Q: How does a small protein grip a helical surface where a narrow greasy strip runs between charged and polar side chains, many of them acidic? Oily residues must cover the strip without straying onto the charges, and the binder's own charges must face opposite ones. The target is the MazG putative catalytic core domain of an NTP pyrophosphohydrolase from Cyanophyceae, and the binder is a 90-residue minibinder of four helices.

Target: MDISDHTSFIKSSTLQTLIAELGEECQTVIQLLDKIKTGNSLSDSKKLDILAELLAVIIHLQTHCGEDLQTLIAEELEQLPDTELSD

Starting binder: NQLLEKLLKALLKLLADIRKNQRAFRGESPEEFETEIEQLKALRNIFERRKDATDDDEEAKEAYKKIIEALDEVIEAFEEAMEIAIAKQQ

Modelled complex:
Amino acid sequence: MDISDHTSFIKSSTLQTLIAELGEECQTVIQLLDKIKTGNSLSDSKKLDILAELLAVIIHLQTHCGEDLQTLIAEELEQLPDTELSD
Amino acid sequence: NQLLEKLLKALLKLLADIRKNQRAFRGESPEEFETEIEQLKALRNIFERRKDATDDDEEAKEAYKKIIEALDEVIEAFEEAMEIAIAKQQ
């Protein structure tokens, strides 16, 4: 689902962009995990290629998930009316 | 092969994001950059060995070469990002 256009309760345009980019990377990870689940018969070379791509994507995810993203999420939380939100 | 093409695309996307602007450095510390650089270098070494072991398949050798070149550019971009992060802390 595309978050960047019209469903977002996120005020920060920077955070909206980061969430969209994060979502794309997460979908790539899910596809790679599916290949791992179904790839028992693959050659060792192909298994290594899948794991290499996974490592590259995980490194990319790490760059998305730094303190800036955490801070922007925390700032959006502060804009909500109650610090004891349960939803 | 298709798996190597997907890896290349992932590396080029990572490179593009690192080069764009300061969002690519989203609060990473120099220590986090060092870890990522070490992981990328280890991956580079694996593909270098594969390239050297591939004598009779020019298409595979070229694919490995492209991956190594992309890894070198990503590593360089991460090293530059780390230098910027170090300077900001001081």

How does this starting design meet the problem?

A: In the model, leucines on its helices 1 and 3 cover the target's Ala52, Leu55 and Ile59. Around them, binder Lys13 pairs with target Glu24 and Glu25, Arg50 pairs with Asp49, and Asp17 hydrogen-bonds to His60. No laboratory measurement supports anything said here about structure or binding; all of it is computed.

Q: Take G27R/E28Q, in the loop between helices 2 and 3. Gly27 only grazes target Glu67 and Asp68, while Glu28 packs against Thr63. Would the pair strengthen the predicted grip on the target?

A: Yes, the variant is predicted to bind more strongly, and it becomes the parent. Arg27 now lies against Glu67 and forms a salt bridge with it, while Gln28 just grazes Thr63. Binder Glu36 also gains a hydrogen bond to Gln62, though Arg50 loses its packing on Leu48 and Phe78 its packing on Thr63. A positive side chain plausibly suits this acidic corner, but the two substitutions are not separated.

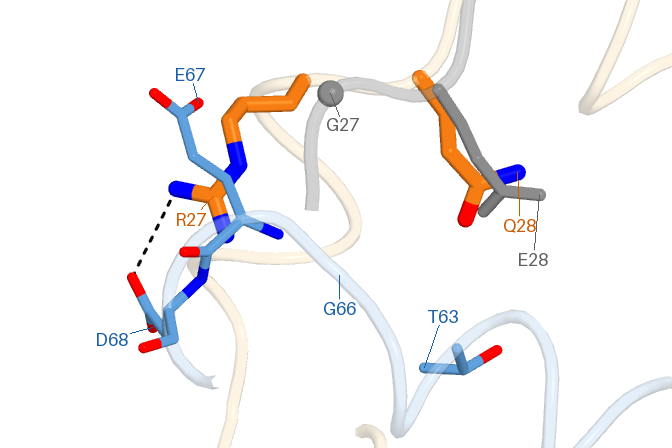
Close-up of G27R/E28Q, with the old side chains in gray, the new ones in orange and target residues Thr63, Gly66, Glu67 and Asp68 in blue. The close-ups each come from a single predicted structure, whose polar contacts are dashed; the description keeps to bonds found in a majority of the models.

Q: Next, L14R/L40M. Leu14 on helix 1 packs on target Ile59 and His60, and Leu40 on helix 3 also packs on Ile59. Tell me plainly whether the predictions say this helps or harms binding.

A: It harms it, by a large predicted margin, so the parent stays. The model finds no placement it trusts, which leaves no new contacts to read. Setting a charged arginine beside oily Ile59 is a likely cause, though L40M may contribute.

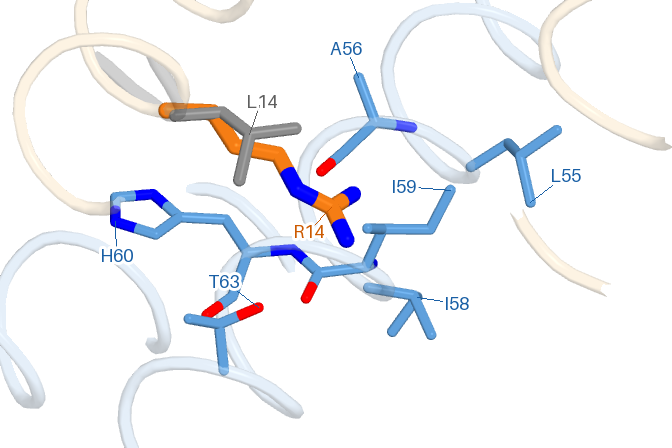
Close-up of L14R, with target residues Leu55, Ala56, Ile58, Ile59, His60 and Thr63.

Q: L4Y/L43F enlarges two leucines. Leu4, on helix 1, lightly touches target Asp49; Leu43, on helix 3, packs on Ala52. Weaker or stronger, by prediction?

A: Much weaker, and the parent is kept. The binder's position on the target becomes uncertain in the model. Both new side chains are bulkier and aromatic, so crowding is a reasonable guess, but nothing shows which one matters more.

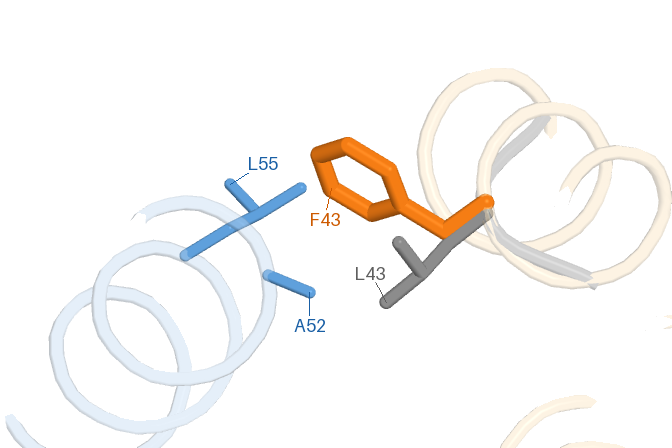
Close-up of L43F, with target residues Ala52 and Leu55.

Q: Now four together: L4K/A10V/K13E/A24F. On helix 1, Leu4 brushes Asp49, Ala10 brushes Glu53, Ala56 and Val57, and Lys13 sits lightly against Glu24, Glu25 and His60. Ala24, on helix 2, has no steady contact. Does the set sacrifice predicted binding strength?

A: Yes, a great deal of it, and the parent is unchanged. No reliable interface is modelled. K13E places a negative charge near two target glutamates, so repulsion probably plays a part, but the other three substitutions cannot be cleared.

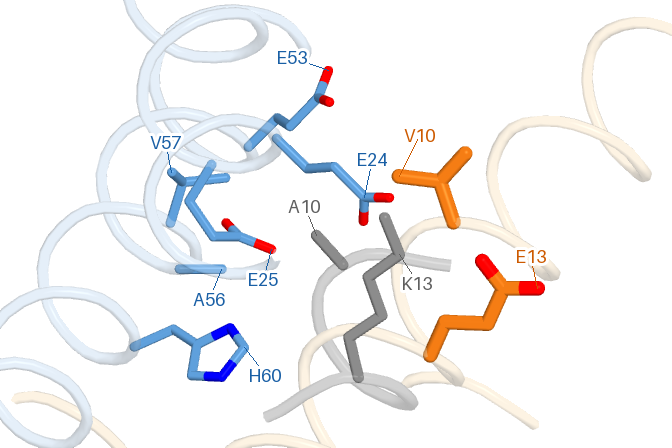
Close-up of A10V and K13E, with target residues Glu24, Glu25, Glu53, Ala56, Val57 and His60.

Q: K6I/L7Y/I46Y/F78I spans three helices. Lys6 lies near target Lys35, a like charge; Leu7 packs on Ala52 and Glu53; Ile46 packs on Leu48; Phe78, on helix 4, packs on Ile59. Do the predictions have this raising, lowering or preserving binding?

A: Lowering it, severely, so the parent carries on. The model commits to no binding arrangement. Removing Lys6 takes away a like-charge clash, yet that does not rescue the set. Tyrosines are larger and more polar than the Leu7 and Ile46 they replace, which may be what costs most.

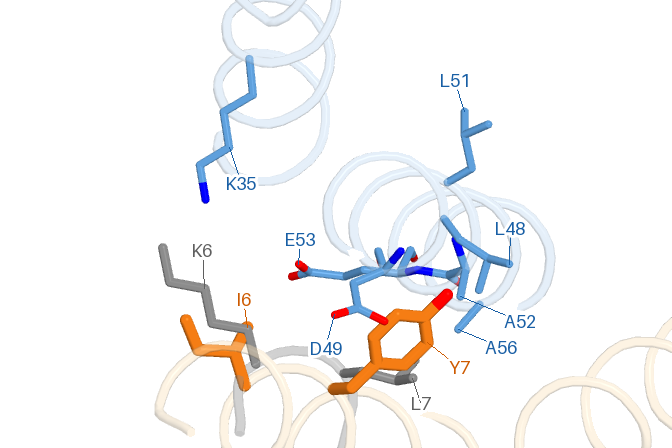
Close-up of K6I and L7Y, with target residues Lys35, Leu48, Asp49, Leu51, Ala52, Glu53 and Ala56.

Q: Consider A10L/K13Y/L14V/E36D. Ala10 and Lys13 make the light contacts already described, Leu14 packs on Ile59 and His60, and Glu36, on helix 3, hydrogen-bonds to Gln62. Does this variant lose or gain predicted affinity relative to the parent?

A: It loses affinity, and by a wide predicted margin; the parent remains. Its pose cannot be trusted, so replacement contacts are unknown. K13Y gives up a positive charge near Glu24 and Glu25, a plausible loss, though it is only one of four changes.

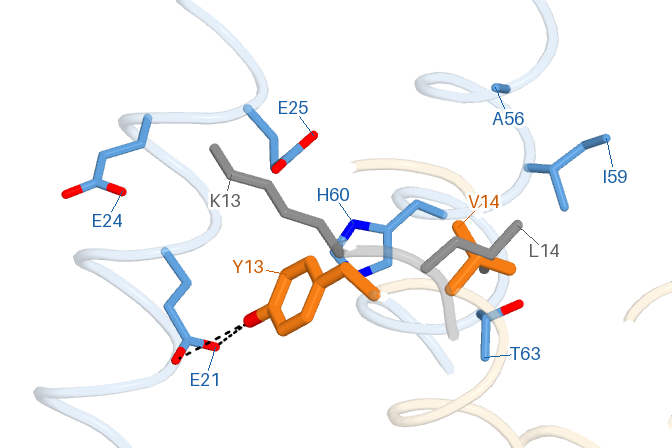
Close-up of K13Y and L14V, with target residues Glu21, Glu24, Glu25, Ala56, Ile59, His60 and Thr63.

Q: L3I/R50F touches both ends of one patch. Leu3, on helix 1, packs on target Lys46 and Asp49. Arg50, on helix 3, hydrogen-bonds to Ser45 and forms a salt bridge with Asp49. Would this strengthen the modelled grip?

A: No, it is expected to weaken it drastically, and the parent stands. The model no longer settles the binder on the site. Phenylalanine has no charge to offer Asp49, which probably matters more than the mild swap of leucine for isoleucine, but the pair is untested apart.

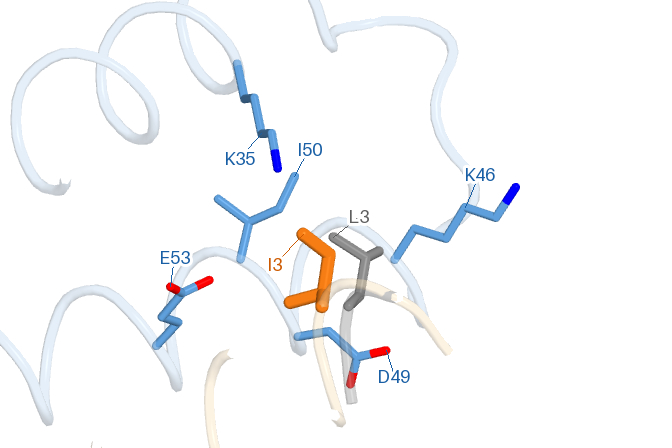
Close-up of L3I, with target residues Lys35, Lys46, Asp49, Ile50 and Glu53.

Q: What about L4I/D17N/R23K/L43F? Leu4 brushes Asp49 and Leu43 packs on Ala52. Asp17, on helix 1, packs on and hydrogen-bonds to His60, with target Glu21 uncomfortably close. Arg23, on helix 2, has no steady contact. Is the predicted effect help or harm?

A: Harm, and a large one; nothing is carried forward. A dependable pose is missing. D17N eases the like charge near Glu21 but also removes the negative charge beside His60, which may be the greater loss. L43F has now appeared in two failing sets, never alone.

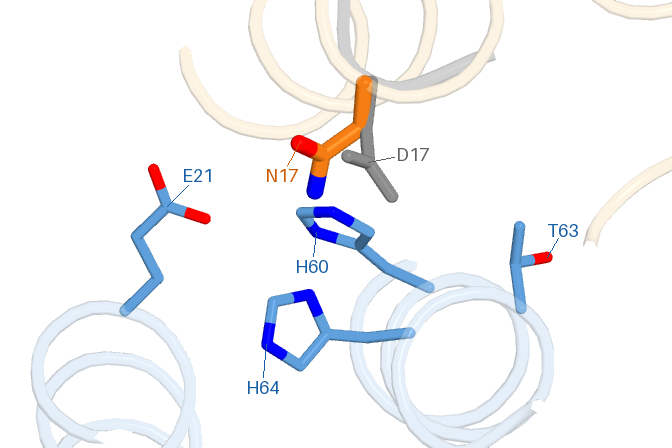
Close-up of D17N, with target residues Glu21, His60, Thr63 and His64.

Q: L7R/A10I/D17N/R27M mixes core and rim. Leu7 packs on Ala52 and Glu53, Ala10 grazes Glu53, Ala56 and Val57, Asp17 holds His60, and Arg27 forms its salt bridge with Glu67. Is the variant predicted to be stronger or weaker?

A: Far weaker, so the parent is retained. The modelled complex loses its certainty. Methionine cannot replace Arg27's charge opposite Glu67, a likely cost, but the blame is shared among four substitutions.

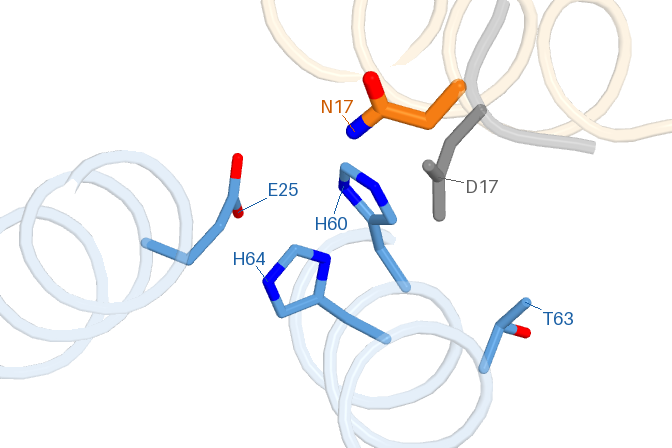
Close-up of D17N, with target residues Glu25, His60, Thr63 and His64.

Q: A24M/E36K changes one residue on helix 2 and one on helix 3. Ala24 has no steady target contact, and Glu36 hydrogen-bonds to Gln62. Does this sacrifice predicted strength?

A: No, predicted strength improves, and both substitutions enter the parent. Met24 packs on target Thr63 and Asp68, and its backbone hydrogen-bonds to Asp68. Lys36 keeps the bond to Gln62 and packs on Ile59, while Asp17 gains a hydrogen bond to His64. Methionine simply has more surface to offer than alanine, a probable but unisolated benefit.

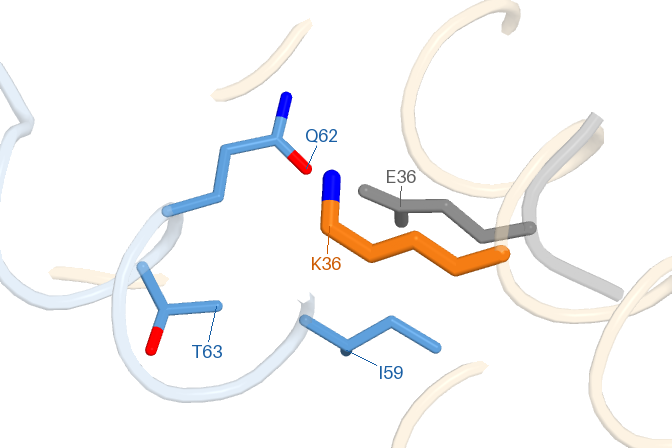
Close-up of E36K, with target residues Ile59, Gln62 and Thr63.

Q: F25Y stands alone. Phe25, on helix 2, packs on target Thr63. Is predicted binding raised, lowered or preserved?

A: Raised, and Tyr25 joins the parent. It still packs on Thr63, while Leu14 regains its packing on Ile59 and Asp17 packs on His64. With no other substitution present, the predicted gain belongs to this one. The added hydroxyl may suit the polar surroundings, though no new contact of Tyr25's own proves it.

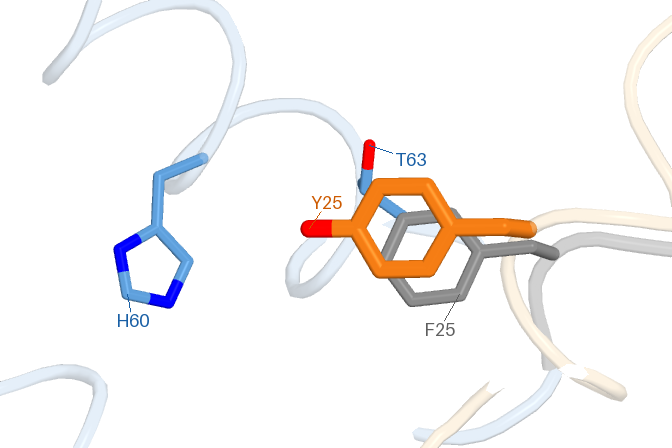
Close-up of F25Y, with target residues His60 and Thr63.

Q: Q28I/E32K alters the edge of the interface. Gln28, in the loop, grazes Thr63; Glu32, on helix 3, grazes Gln62. Does the variant gain or lose predicted affinity?

A: It loses affinity, heavily, and the parent is unaltered. The model cannot place it with confidence. The old contacts are too slight to explain so large a predicted drop, and the two changes are not separated.

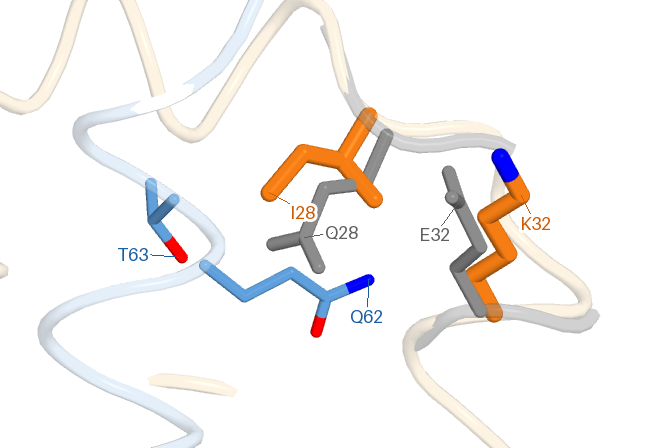
Close-up of Q28I/E32K, with target residues Gln62 and Thr63.

Q: Then L11T/Q28R/L43W/R50A. Leu11, on helix 1, grazes Ala56; Gln28 grazes Thr63; Leu43 packs on Ala52; Arg50 bonds to Ser45 and Asp49. Would this tighten the predicted hold?

A: No, it is predicted to loosen it greatly, leaving the parent in place. No believable set of contacts emerges. Alanine cannot keep Arg50's salt bridge with Asp49, a sensible partial explanation, with the other three changes still in play.

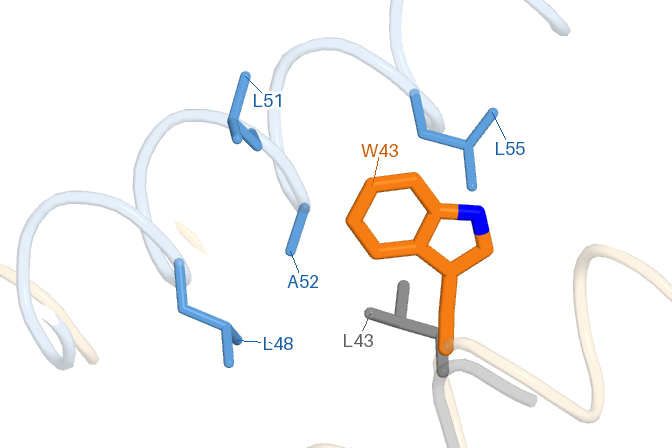
Close-up of L43W, with target residues Leu48, Leu51, Ala52 and Leu55.

Q: D17Y/L40Q affects two facing helices. Asp17 now packs on and hydrogen-bonds to both His60 and His64, and Leu40 packs on Ile59. Do the predictions call this a help or a harm?

A: A harm, and a serious one; the parent persists. The binding mode becomes unclear. Polar glutamine is a poor match for oily Ile59, and tyrosine lacks aspartate's charge, so either could contribute.

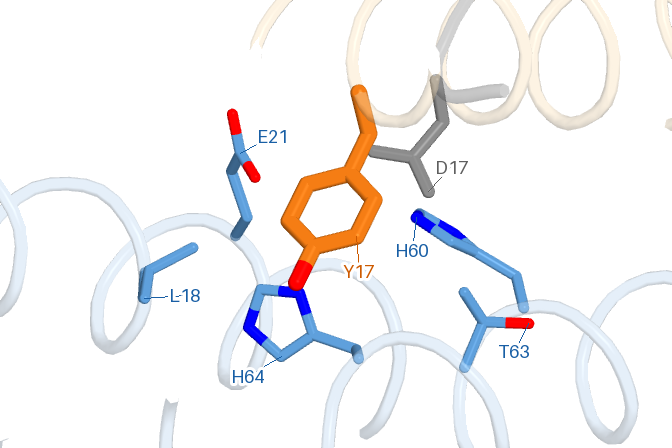
Close-up of D17Y, with target residues Leu18, Glu21, His60, Thr63 and His64.

Q: N21H/V74I pairs a loop residue with one on helix 4. Asn21 grazes target His64, and Val74 has no steady contact. Stronger or weaker, as modelled?

A: Stronger, and both changes pass into the parent. Binder His21 hydrogen-bonds to target Glu21, and Met24 packs on Asp68. Ile74 still has no steady contact. Histidine's ability to bond with an acidic partner probably helps, although V74I could add something indirectly.

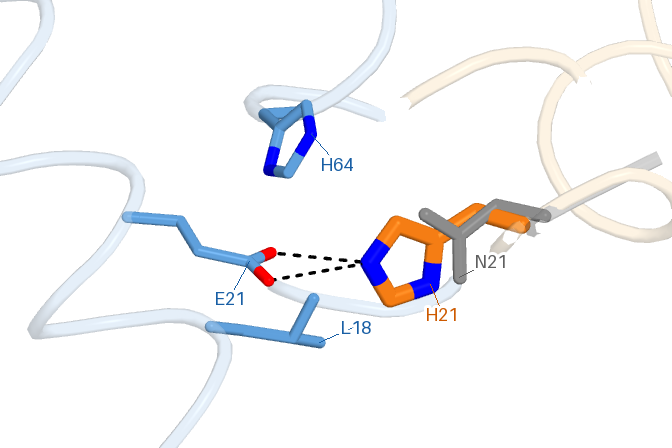
Close-up of N21H, with target residues Leu18, Glu21 and His64.

Q: R50K is another single substitution. Arg50 packs on Ser45, hydrogen-bonds to its side chain and backbone, and forms a salt bridge with Asp49. Is predicted strength sacrificed?

A: No, it is preserved, roughly level with the parent, which keeps Arg50. Lys50 makes the same contacts with Ser45 and Asp49, presumably because it is also positive and long. Ile46 and Phe47 do lose their packing on Leu48.

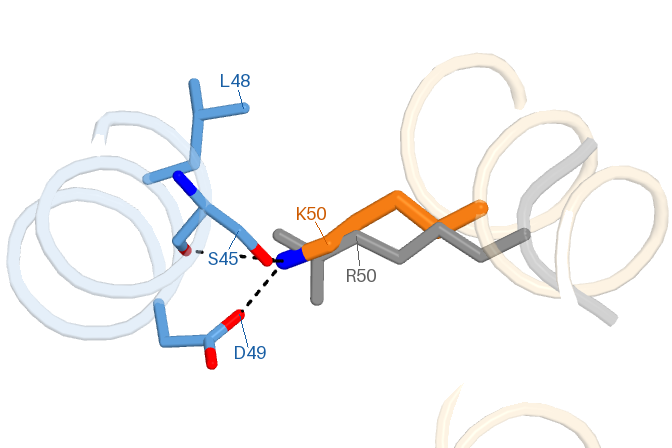
Close-up of R50K, with target residues Ser45, Leu48 and Asp49.

Q: A10S/Q39L/F78W/I84V combines helices 1, 3 and 4. Ala10 grazes Glu53, Ala56 and Val57; Gln39 packs on Leu55; Phe78 packs on Ile59; Ile84 has no steady contact. Does predicted binding go up, go down or hold?

A: It goes up, and all four become part of the parent. Ser10 packs on and hydrogen-bonds to Glu53, Leu39 and Trp78 pack on Ile59, and Val84 stays without steady contact. Lys6 gains a salt bridge with Glu53, Leu3 packs on Lys35 and Leu4 on Asp49. Leu14 loses its packing on Ile59, and Asp17 its contacts with His64. A small polar residue plausibly suits Glu53, but the gain belongs to the set.

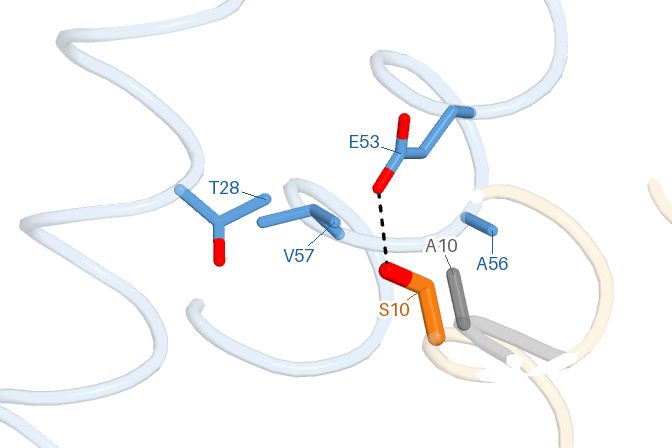
Close-up of A10S, with target residues Thr28, Glu53, Ala56 and Val57.

Q: Which design is best overall?

A: This last variant, predicted to bind far better than the starting design.

Best design: NQLLEKLLKSLLKLLADIRKHQRMYRRQSPEEFETKIELLKALRNIFERRKDATDDDEEAKEAYKKIIEALDEIIEAWEEAMEVAIAKQQ

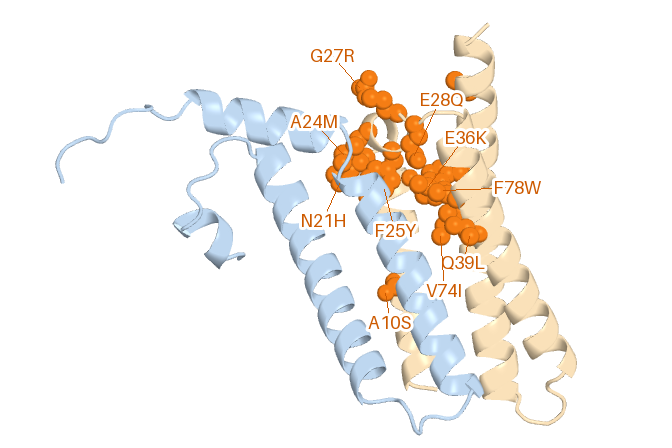
The whole final complex, with the target in pale blue, the binder in pale orange and the side chains that differ from the start as orange spheres.

Q: What, then, does this target want from a binder?

A: The predictions favor an oily center on helices 1 and 3. Binder Leu7, Leu40, Leu43, Ile46 and Phe47 cover the strip from Leu48 through Ala52 to Ile59, with Leu39 and Trp78 adding cover at Ile59. Polar, charged or bulkier replacements at 7, 14, 40, 43 and 46 appear only in failing sets, so they are best avoided, though none is tested alone.

Around that center, charge should be matched. Position 50 wants a long positive side chain facing Asp49: lysine holds level by itself, while phenylalanine and alanine occur in failing sets. Lys13 near Glu24 and Arg27 near the acidic Glu67 and Asp68 follow the same logic, less certainly. Asp17 seems worth keeping beside His60, since asparagine and tyrosine there feature only in losses.

Position 10 seems to prefer small and polar: serine arrives with a gain, whereas valine, leucine and isoleucine arrive with losses. At the rim, His21, Met24 and Lys36 all come with predicted gains, but in company. Tyr25 has the clearest support, having improved the prediction alone, and in the final model it hydrogen-bonds to His60 and His64.